Reshaping a minibinder for an IraD/Gp25-like protein

The target is an IraD/Gp25-like domain-containing protein from Lachnospiraceae.

Target sequence: MAVVFVGFDYMNEEIVAEIKRNVTALLETPEGSCPGDRAYGISFDFVDMPINVAKNLAALSVIDKLEVYEPRVELKEITTETDLESGHLKNIYLIGPNKDYEETEADEE

Starting binder sequence: PRRLSEAVRQIMFRALRDNQQVIDELAEALANSGDGGERAELARRLEYHRELREPMTAFVRDKLARQ

Backbone model:
């Protein structure tokens, strides 16, 4: 799983670094491997599947986990590229700011 | 309260649509297969993707309902 961060130019560099570290750790951690929080991380049960199937299942997991563990960001898009080193296809997950996180002007709901 | 962006909504619906497309393609391949070994693998993959429909649909429905 490869991740690209987009659209953070307006944010404080230290906050962006924190966000990138949190997201990277979350998405690189196998779900169930964290002793203090077994829900932390991403399930990798789909890694042996066709790339379009793996893409879709991973996307749903990423959406679910970002909402819980790093709500300041959201999944923006998924692209598929050839990994030049291996020659295999890989999915690239574009992560950007969650515009609704800090813009809740009134919690009227 | 968290509102789902249009980008996230499109990704979730695309996931549902793409899974159905794989089901349709596997069913067609199975209908045209004559090889016993190949048929068993196609049937296994078809059943796997059919079994995914309910949990994927439930996931999408639950995310939409939380708003």
């Amino acid at each position: 799983m490869a991740v690209v961060f987009v659209g953070f130019d307006y944010m404080n560099e230290e906050i962006v670094a924190e966000i990138k570290r949190n997201v990277t750790a979350l998405l690189e951690t196998p779900e169930g491997s964290c002793p203090g929080d077994r829900a932390y991380g991403i399930s990798f049960d789909f890694v042996d599947m066709p790339i379009n199937v793996a893409k879709n299942l991973a996307a749903l997991s990423v959406i679910d986990k970002l909402e819980v563990y790093e709500p300041r960001v959201e999944l923006k898009e998924i692209t598929t590229e050839t990994d030049l080193e291996s020659g295999h296809l890989k999915n690239i997950y574009l992560i950007g700011p969650n515009k609704d996180y800090e813009e809740t002007e009134a919690d009227e709901e | 309260p968290r509102r789902l962006s249009e980008a996230v909504r499109q990704i979730m619906f695309r996931a549902l649509r793409d899974n159905q497309q794989v089901i349709d393609e596997l069913a067609e391949a199975l209908a045209n297969s004559g090889d016993g070994g190949e048929r068993a693998e196609l049937a296994r993959r078809l059943e796997y993707h059919r079994e995914l429909r309910e949990p994927m649909t439930a996931f999408v429905r639950d995310k939409l309902a939380r708003q």

None of these binders has been made or assayed, so all structures and binding effects are computed predictions.

What happens when the binder takes V to I at position 8 and D to E at position 18, both in its first helix?

Prediction: The variant underperforms in silico, and the starting sequence remains the working design. V8 rests against target I63 and E74, while D18 hydrogen bonds to target N56. Each substitution adds a carbon, which might disturb a close fit, but the variant cannot be placed reliably on the target and neither change can be singled out.

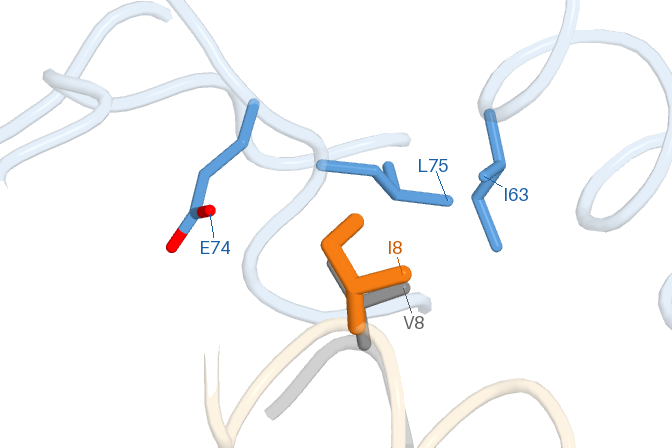
V to I at binder position 8 beside target I63, E74 and L75, with the old side chain gray, the new one orange and target residues blue. Only one of the repeated predictions is pictured each time, with dashes for its possible hydrogen bonds; the text goes by what most predictions agree on, which may be fewer bonds.

How does the binder fare with A to D at position 7, in the first helix, and M to F at position 56, in the second?

Prediction: Its predicted affinity is far lower. A7 originally touches target K76 and M56 touches target L60, but no dependable binding arrangement emerges for the variant. Either the new charge or the bulky ring could be responsible.

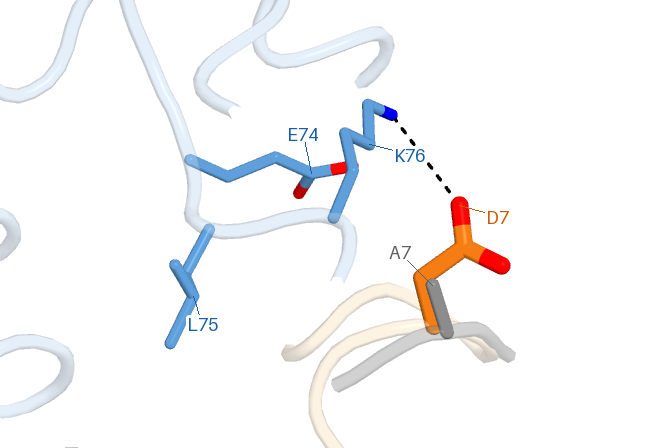
A to D at binder position 7, with target E74, L75 and K76.

What about I to M at position 11 together with M to Q at position 12?

Prediction: The pair is predicted to be strongly deleterious. In the first helix, I11 covers target I63 and L75, and M12 covers target L60. The new contacts are uncertain, but flexible methionine and polar glutamine may together make a poorer match for this hydrophobic patch.

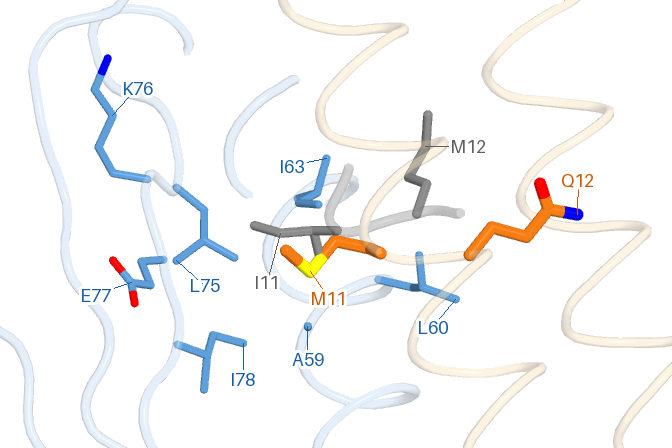
I to M at binder position 11 and M to Q at position 12, with target A59, L60, I63 and L75 through I78.

What follows from R to G at position 14, in the first helix?

Prediction: Predicted affinity is about unchanged, and the working design keeps its arginine. R14 forms a salt bridge with target E77, whereas glycine makes no lasting contact. The bridge appears dispensable here, perhaps because water competes well for both charges.

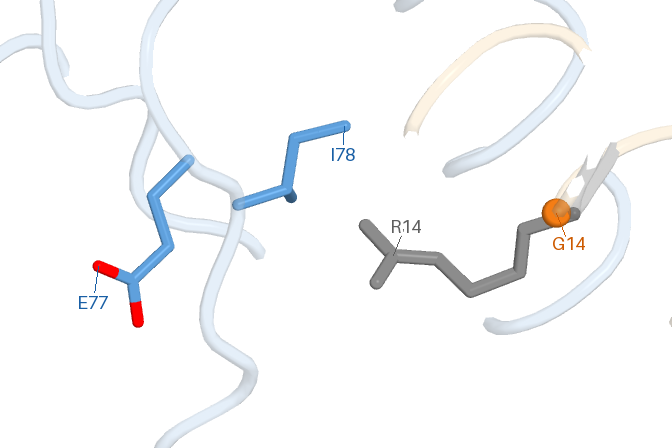
R to G at binder position 14, near target E77 and I78.

How does R to W at position 2, in the binder's opening loop, affect the design?

Prediction: Predicted affinity increases, and this variant becomes the working design. R2 has no stable partner, while W2 lies against target E67 and P71. Its broad ring suits the nonpolar surfaces of proline and of the glutamate stem, so it probably helps by extending the interface.

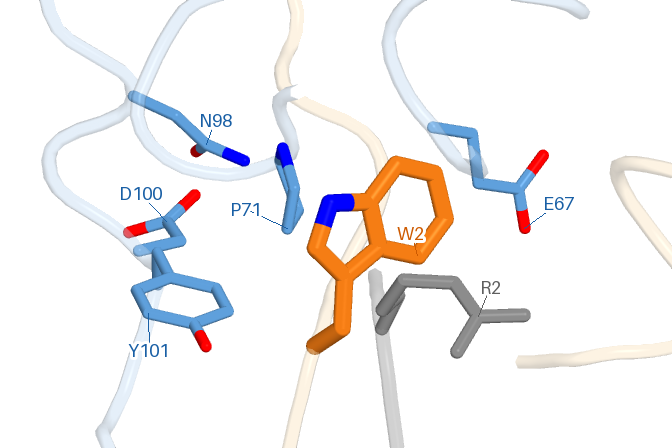
R to W at binder position 2, with target E67, P71, N98, D100 and Y101.

With W2 in place, what does V to H at position 8 do?

Prediction: The substitution is predicted to be neutral and is not retained. Histidine keeps valine's contacts with target I63 and E74, and also touches target L75 and hydrogen bonds to its backbone. Elsewhere, binder S5, R14 and V22 gain contacts with target E74, N56 and P50, respectively, while binder M56 loses target L60. The gains may be offset by that loss or by the cost of taking a polar ring out of water.

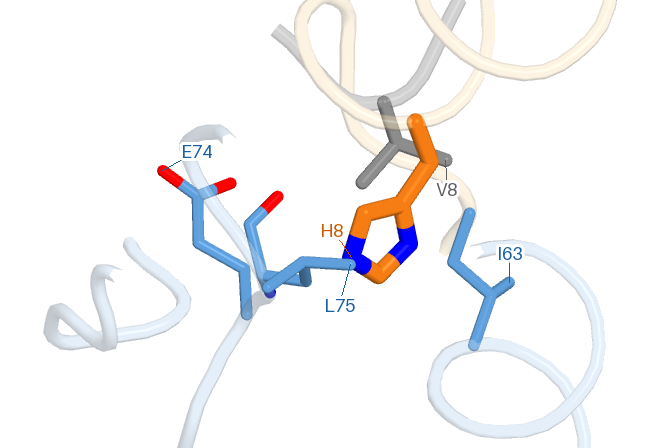
V to H at binder position 8, beside target I63, E74 and L75.

What comes of S to N at position 5, in the loop, with K to E at position 63, in the second helix?

Prediction: This variant is far inferior by the score. In the working design, S5 hydrogen bonds to target E74, and K63 forms salt bridges with target D64 and E67. A glutamate facing those acids would probably be repelled, although the variant's placement is unreliable and the loop substitution may also contribute.

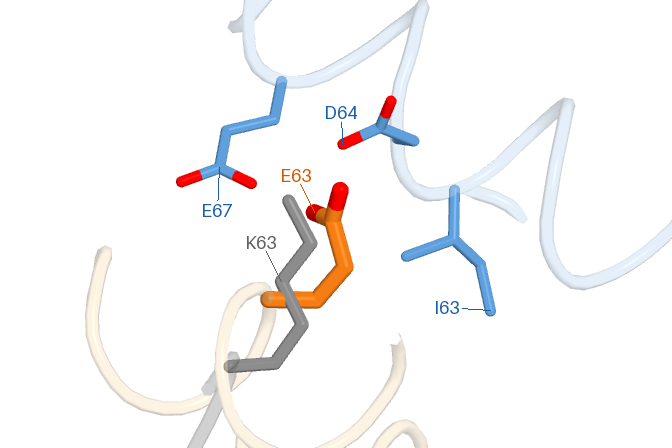
K to E at binder position 63, overlaid on the earlier design's pose, with target I63, D64 and E67.

Near the end of the second helix, what is the effect of R to P at position 66?

Prediction: Predicted affinity decreases sharply. R66 makes a salt bridge with target E67 in the working design, and the variant has no well-defined bound structure. Proline lacks both the positive charge and the backbone hydrogen that a helix uses, so either loss could matter.

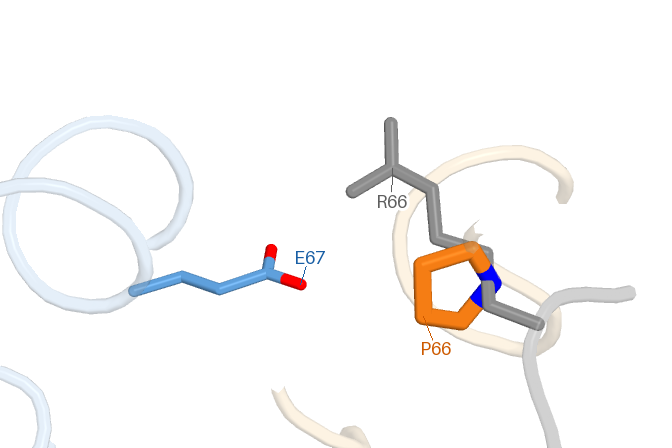
R to P at binder position 66, superimposed on the earlier pose near target E67.

How does the design respond to M to V at position 56?

Prediction: It underperforms in silico by a wide margin. M56 reaches from the second helix to target L60, while valine's contacts cannot be established. Valine is also hydrophobic, but it is shorter and branches next to the backbone, which suggests that reach or shape matters here.

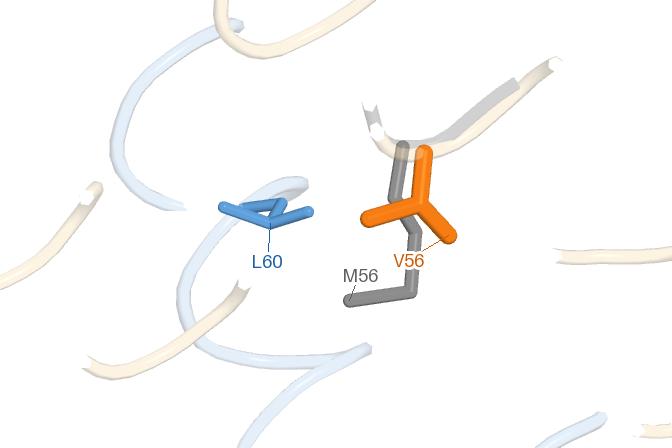
M to V at binder position 56, laid onto the earlier pose beside target L60.

And what of R to Y at position 66?

Prediction: Predicted affinity is much lower, and the model settles on no trustworthy complex. Tyrosine fits a helix more readily than proline does, yet it too cannot form arginine's salt bridge with target E67. The two results point to the positive charge as the likely asset.

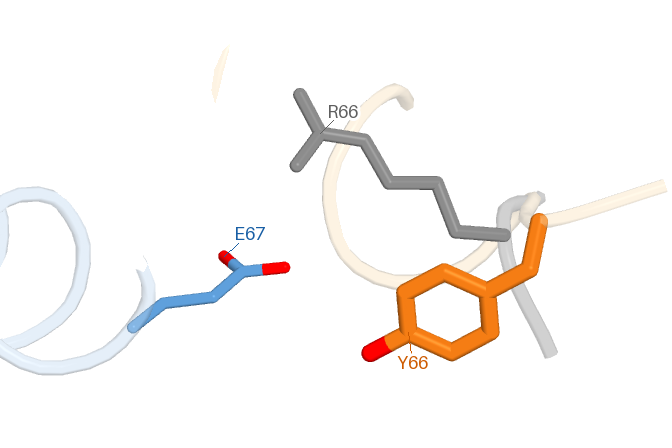
R to Y at binder position 66, overlaid on the earlier pose with target E67.

What if P to K at position 1 accompanies F to Y at position 59?

Prediction: The combination is predicted to be highly deleterious. P1, at the tip of the loop, only grazes target E102, while F59 in the second helix presses against target L60 and D64. Tyrosine's hydroxyl might be hard to accommodate there, but with two substitutions and no reliable structure, that remains a guess.

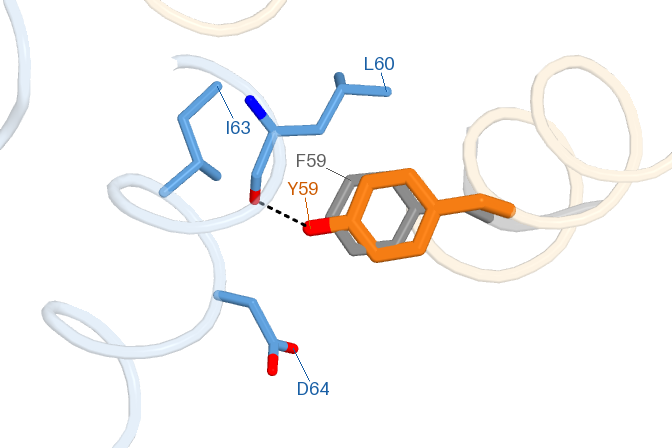
F to Y at binder position 59, with target L60, I63 and D64.

Where do V to T at position 8 and E to R at position 54 take the design?

Prediction: The variant outperforms the working design in silico, and both substitutions are carried forward. Threonine, about the size of valine, stays against target I63, gives up target E74 and hydrogen bonds to the backbone of target L75. Binder W2, I11 and M56 also pick up target I63, E77 and L57, respectively. Position 54, in the second helix, has no persistent contact before or after. T8 therefore offers the more visible explanation, but R54 could help through longer-range attraction to this acidic target, and their effects cannot be separated.

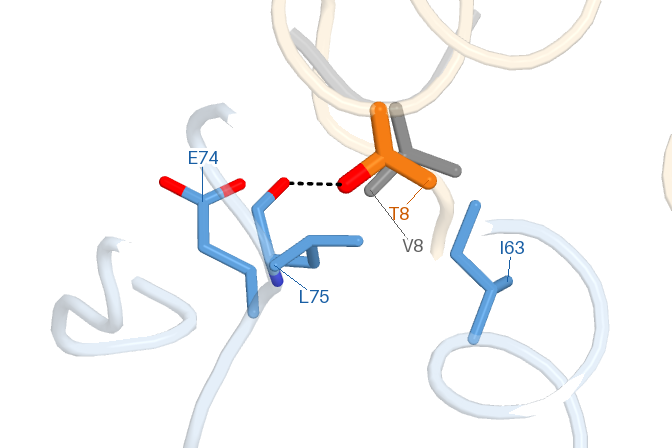
V to T at binder position 8, beside target I63, E74 and L75.

In this working design, what does R to L at position 14 bring?

Prediction: Predicted affinity decreases greatly. The salt bridge to target E77 disappears, and leucine finds no steady partner. Binder W2, I11 and A15 also lose their contacts with target I63, E77 and L60, respectively. Since glycine is tolerated in the starting design, the missing bridge alone is an unconvincing explanation. Leucine may shift how the helix sits, or the newer design may depend more on arginine.

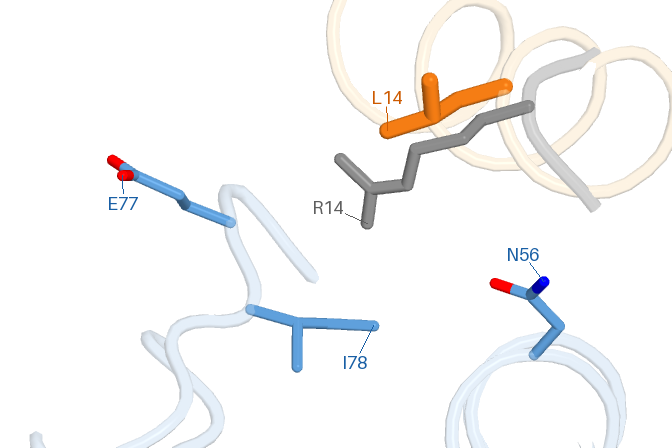
R to L at binder position 14, with target N56, E77 and I78.

How much does P to H at position 1 matter?

Prediction: The two designs are about level by the score, so proline stays. P1 now brushes target D100, E103 and T104, whereas the backbone of H1 hydrogen bonds to the backbone of target E102. A bond between two probably mobile chain ends may add little.

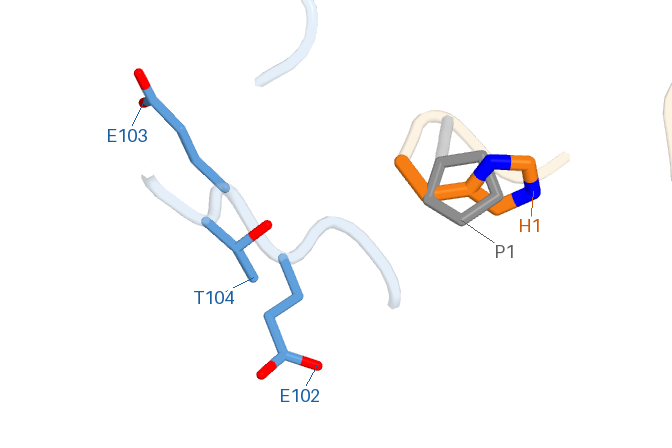
P to H at binder position 1, near target E102, E103 and T104.

What results from Y to F at position 48, in the second helix?

Prediction: The substitution is predicted to be beneficial and joins the working design. Y48 contacts target M49, while F48 contacts both M49 and the neighboring target P50. Removing the hydroxyl leaves a wholly nonpolar ring, which plausibly settles better against these hydrophobic loop residues.

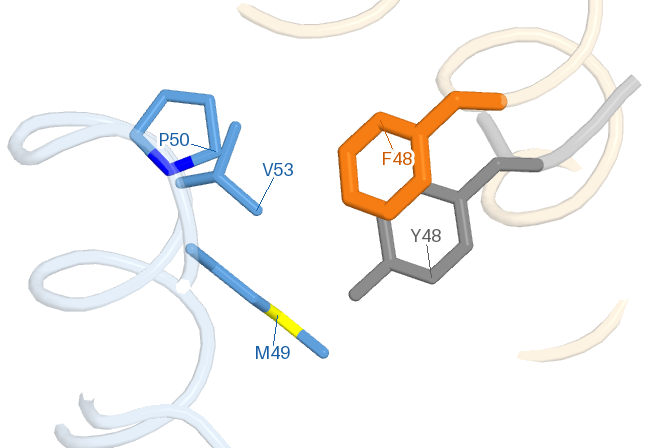
Y to F at binder position 48, with target M49, P50 and V53.

Farther along that helix, how does D to R at position 62 fare?

Prediction: Predicted affinity is essentially the same, and the working design keeps D62. Neither side chain engages the target consistently, which may be why even a charge reversal is tolerated.

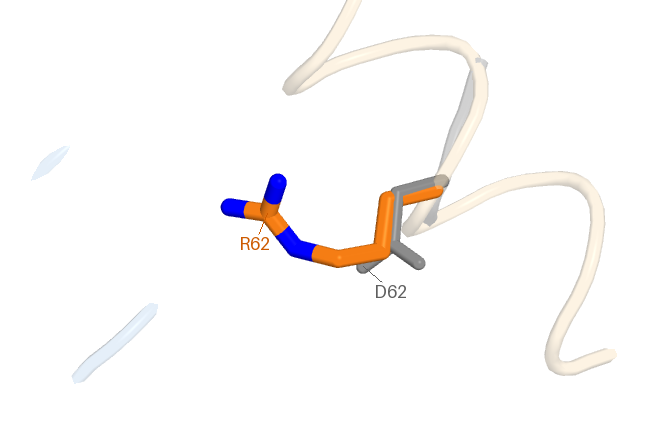
D to R at binder position 62, with no target residue near enough to draw.

What happens when D to E at position 18 is combined with D to R at position 62?

Prediction: The variant is inferior by the score and is set aside. E18 hydrogen bonds to target N56 as D18 does, and position 62 still has no partner. Because R62 alone is neutral, E18 is the likelier cause. The contacts do not show why, though a longer side chain may pay more to hold still for the same bond. This would also fit the earlier variant containing E18.

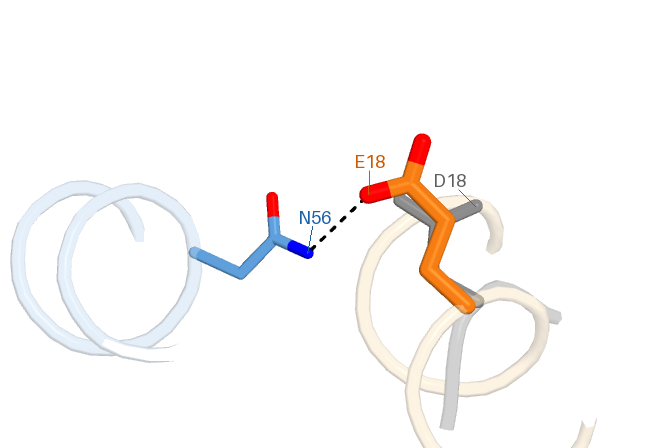
D to E at binder position 18, beside target N56.

What difference does A to S at position 15 make?

Prediction: The predicted affinity is far lower. Both residues sit in the first helix against target N56 and L60, and the variant even adds a contact between binder V22 and target P50. Contacts alone do not explain the drop. One possibility is that serine buries a hydroxyl without supplying it a hydrogen-bond partner.

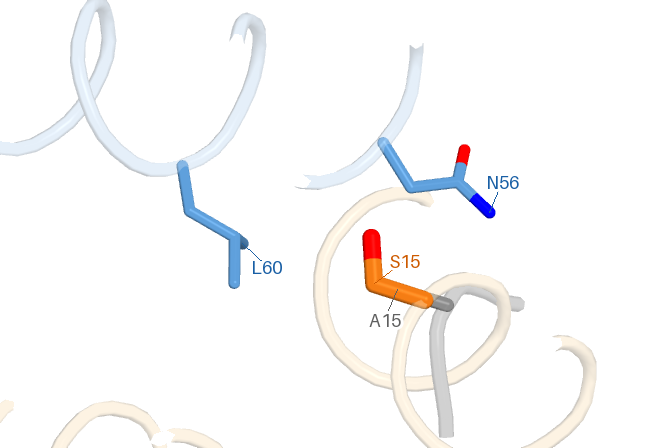
A to S at binder position 15, with target N56 and L60.

How does M to F at position 56 perform on its own?

Prediction: It underperforms badly in silico, so methionine stays. Like M56, F56 touches target L57 and L60, and binder S5 and L52 gain contacts with target E74 and V53, respectively. No lost contact accounts for the result. Taken with valine's outcome, it suggests that a slender, flexible chain fits where a branch or a rigid ring does not.

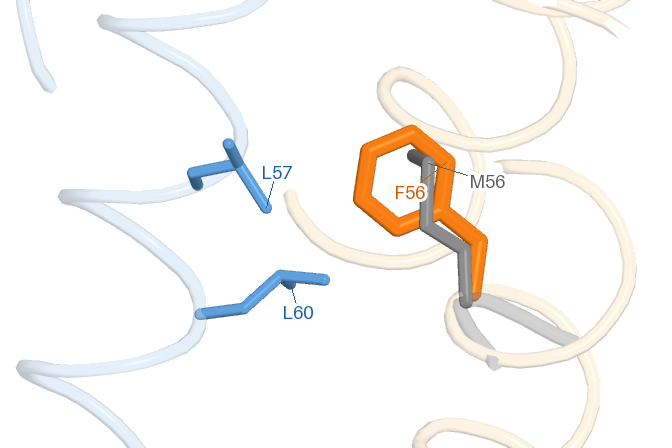
M to F at binder position 56, with target L57 and L60.

The best design overall carries R to W at position 2, V to T at position 8, Y to F at position 48 and E to R at position 54. Its predicted affinity is far higher than that of the starting design, and its interface is modelled with confidence.

Final binder sequence: PWRLSEATRQIMFRALRDNQQVIDELAEALANSGDGGERAELARRLEFHRELRRPMTAFVRDKLARQ

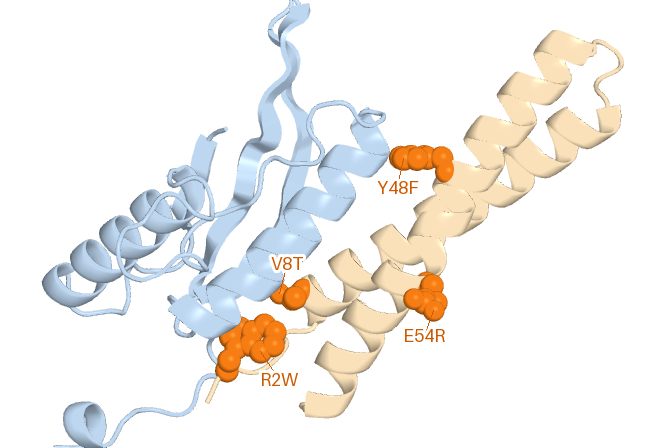
The whole final complex, with the target pale blue, the binder pale orange and the side chains that differ from the start as orange spheres.

The predictions favor a binder that covers the target's hydrophobic L57, L60, I63 and L75 with closely fitted nonpolar side chains. Binder I11, M12, A15, M56 and F59 do this work. The evidence is most direct for a small alanine at 15 and a flexible methionine at 56, since the others change only in paired substitutions. At the edges, the favored residues are aromatic: tryptophan at 2 against target I63, E67 and P71, and phenylalanine at 48 against target M49 and P50.

Around that core, the predictions favor aspartate at binder position 18 for target N56, and positive charge facing target D64 and E67, supplied by R66 and, less certainly, K63. Threonine at 8, bonded to the backbone of target L75, is favored in combination with R54. The substitutions to avoid in the binder are leucine at 14, serine at 15, valine or phenylalanine at 56, proline or tyrosine at 66, and probably glutamate at 18 or 63. Added contacts do not by themselves raise predicted affinity, which appears to depend on how well each side chain's size, shape and polarity suit its site.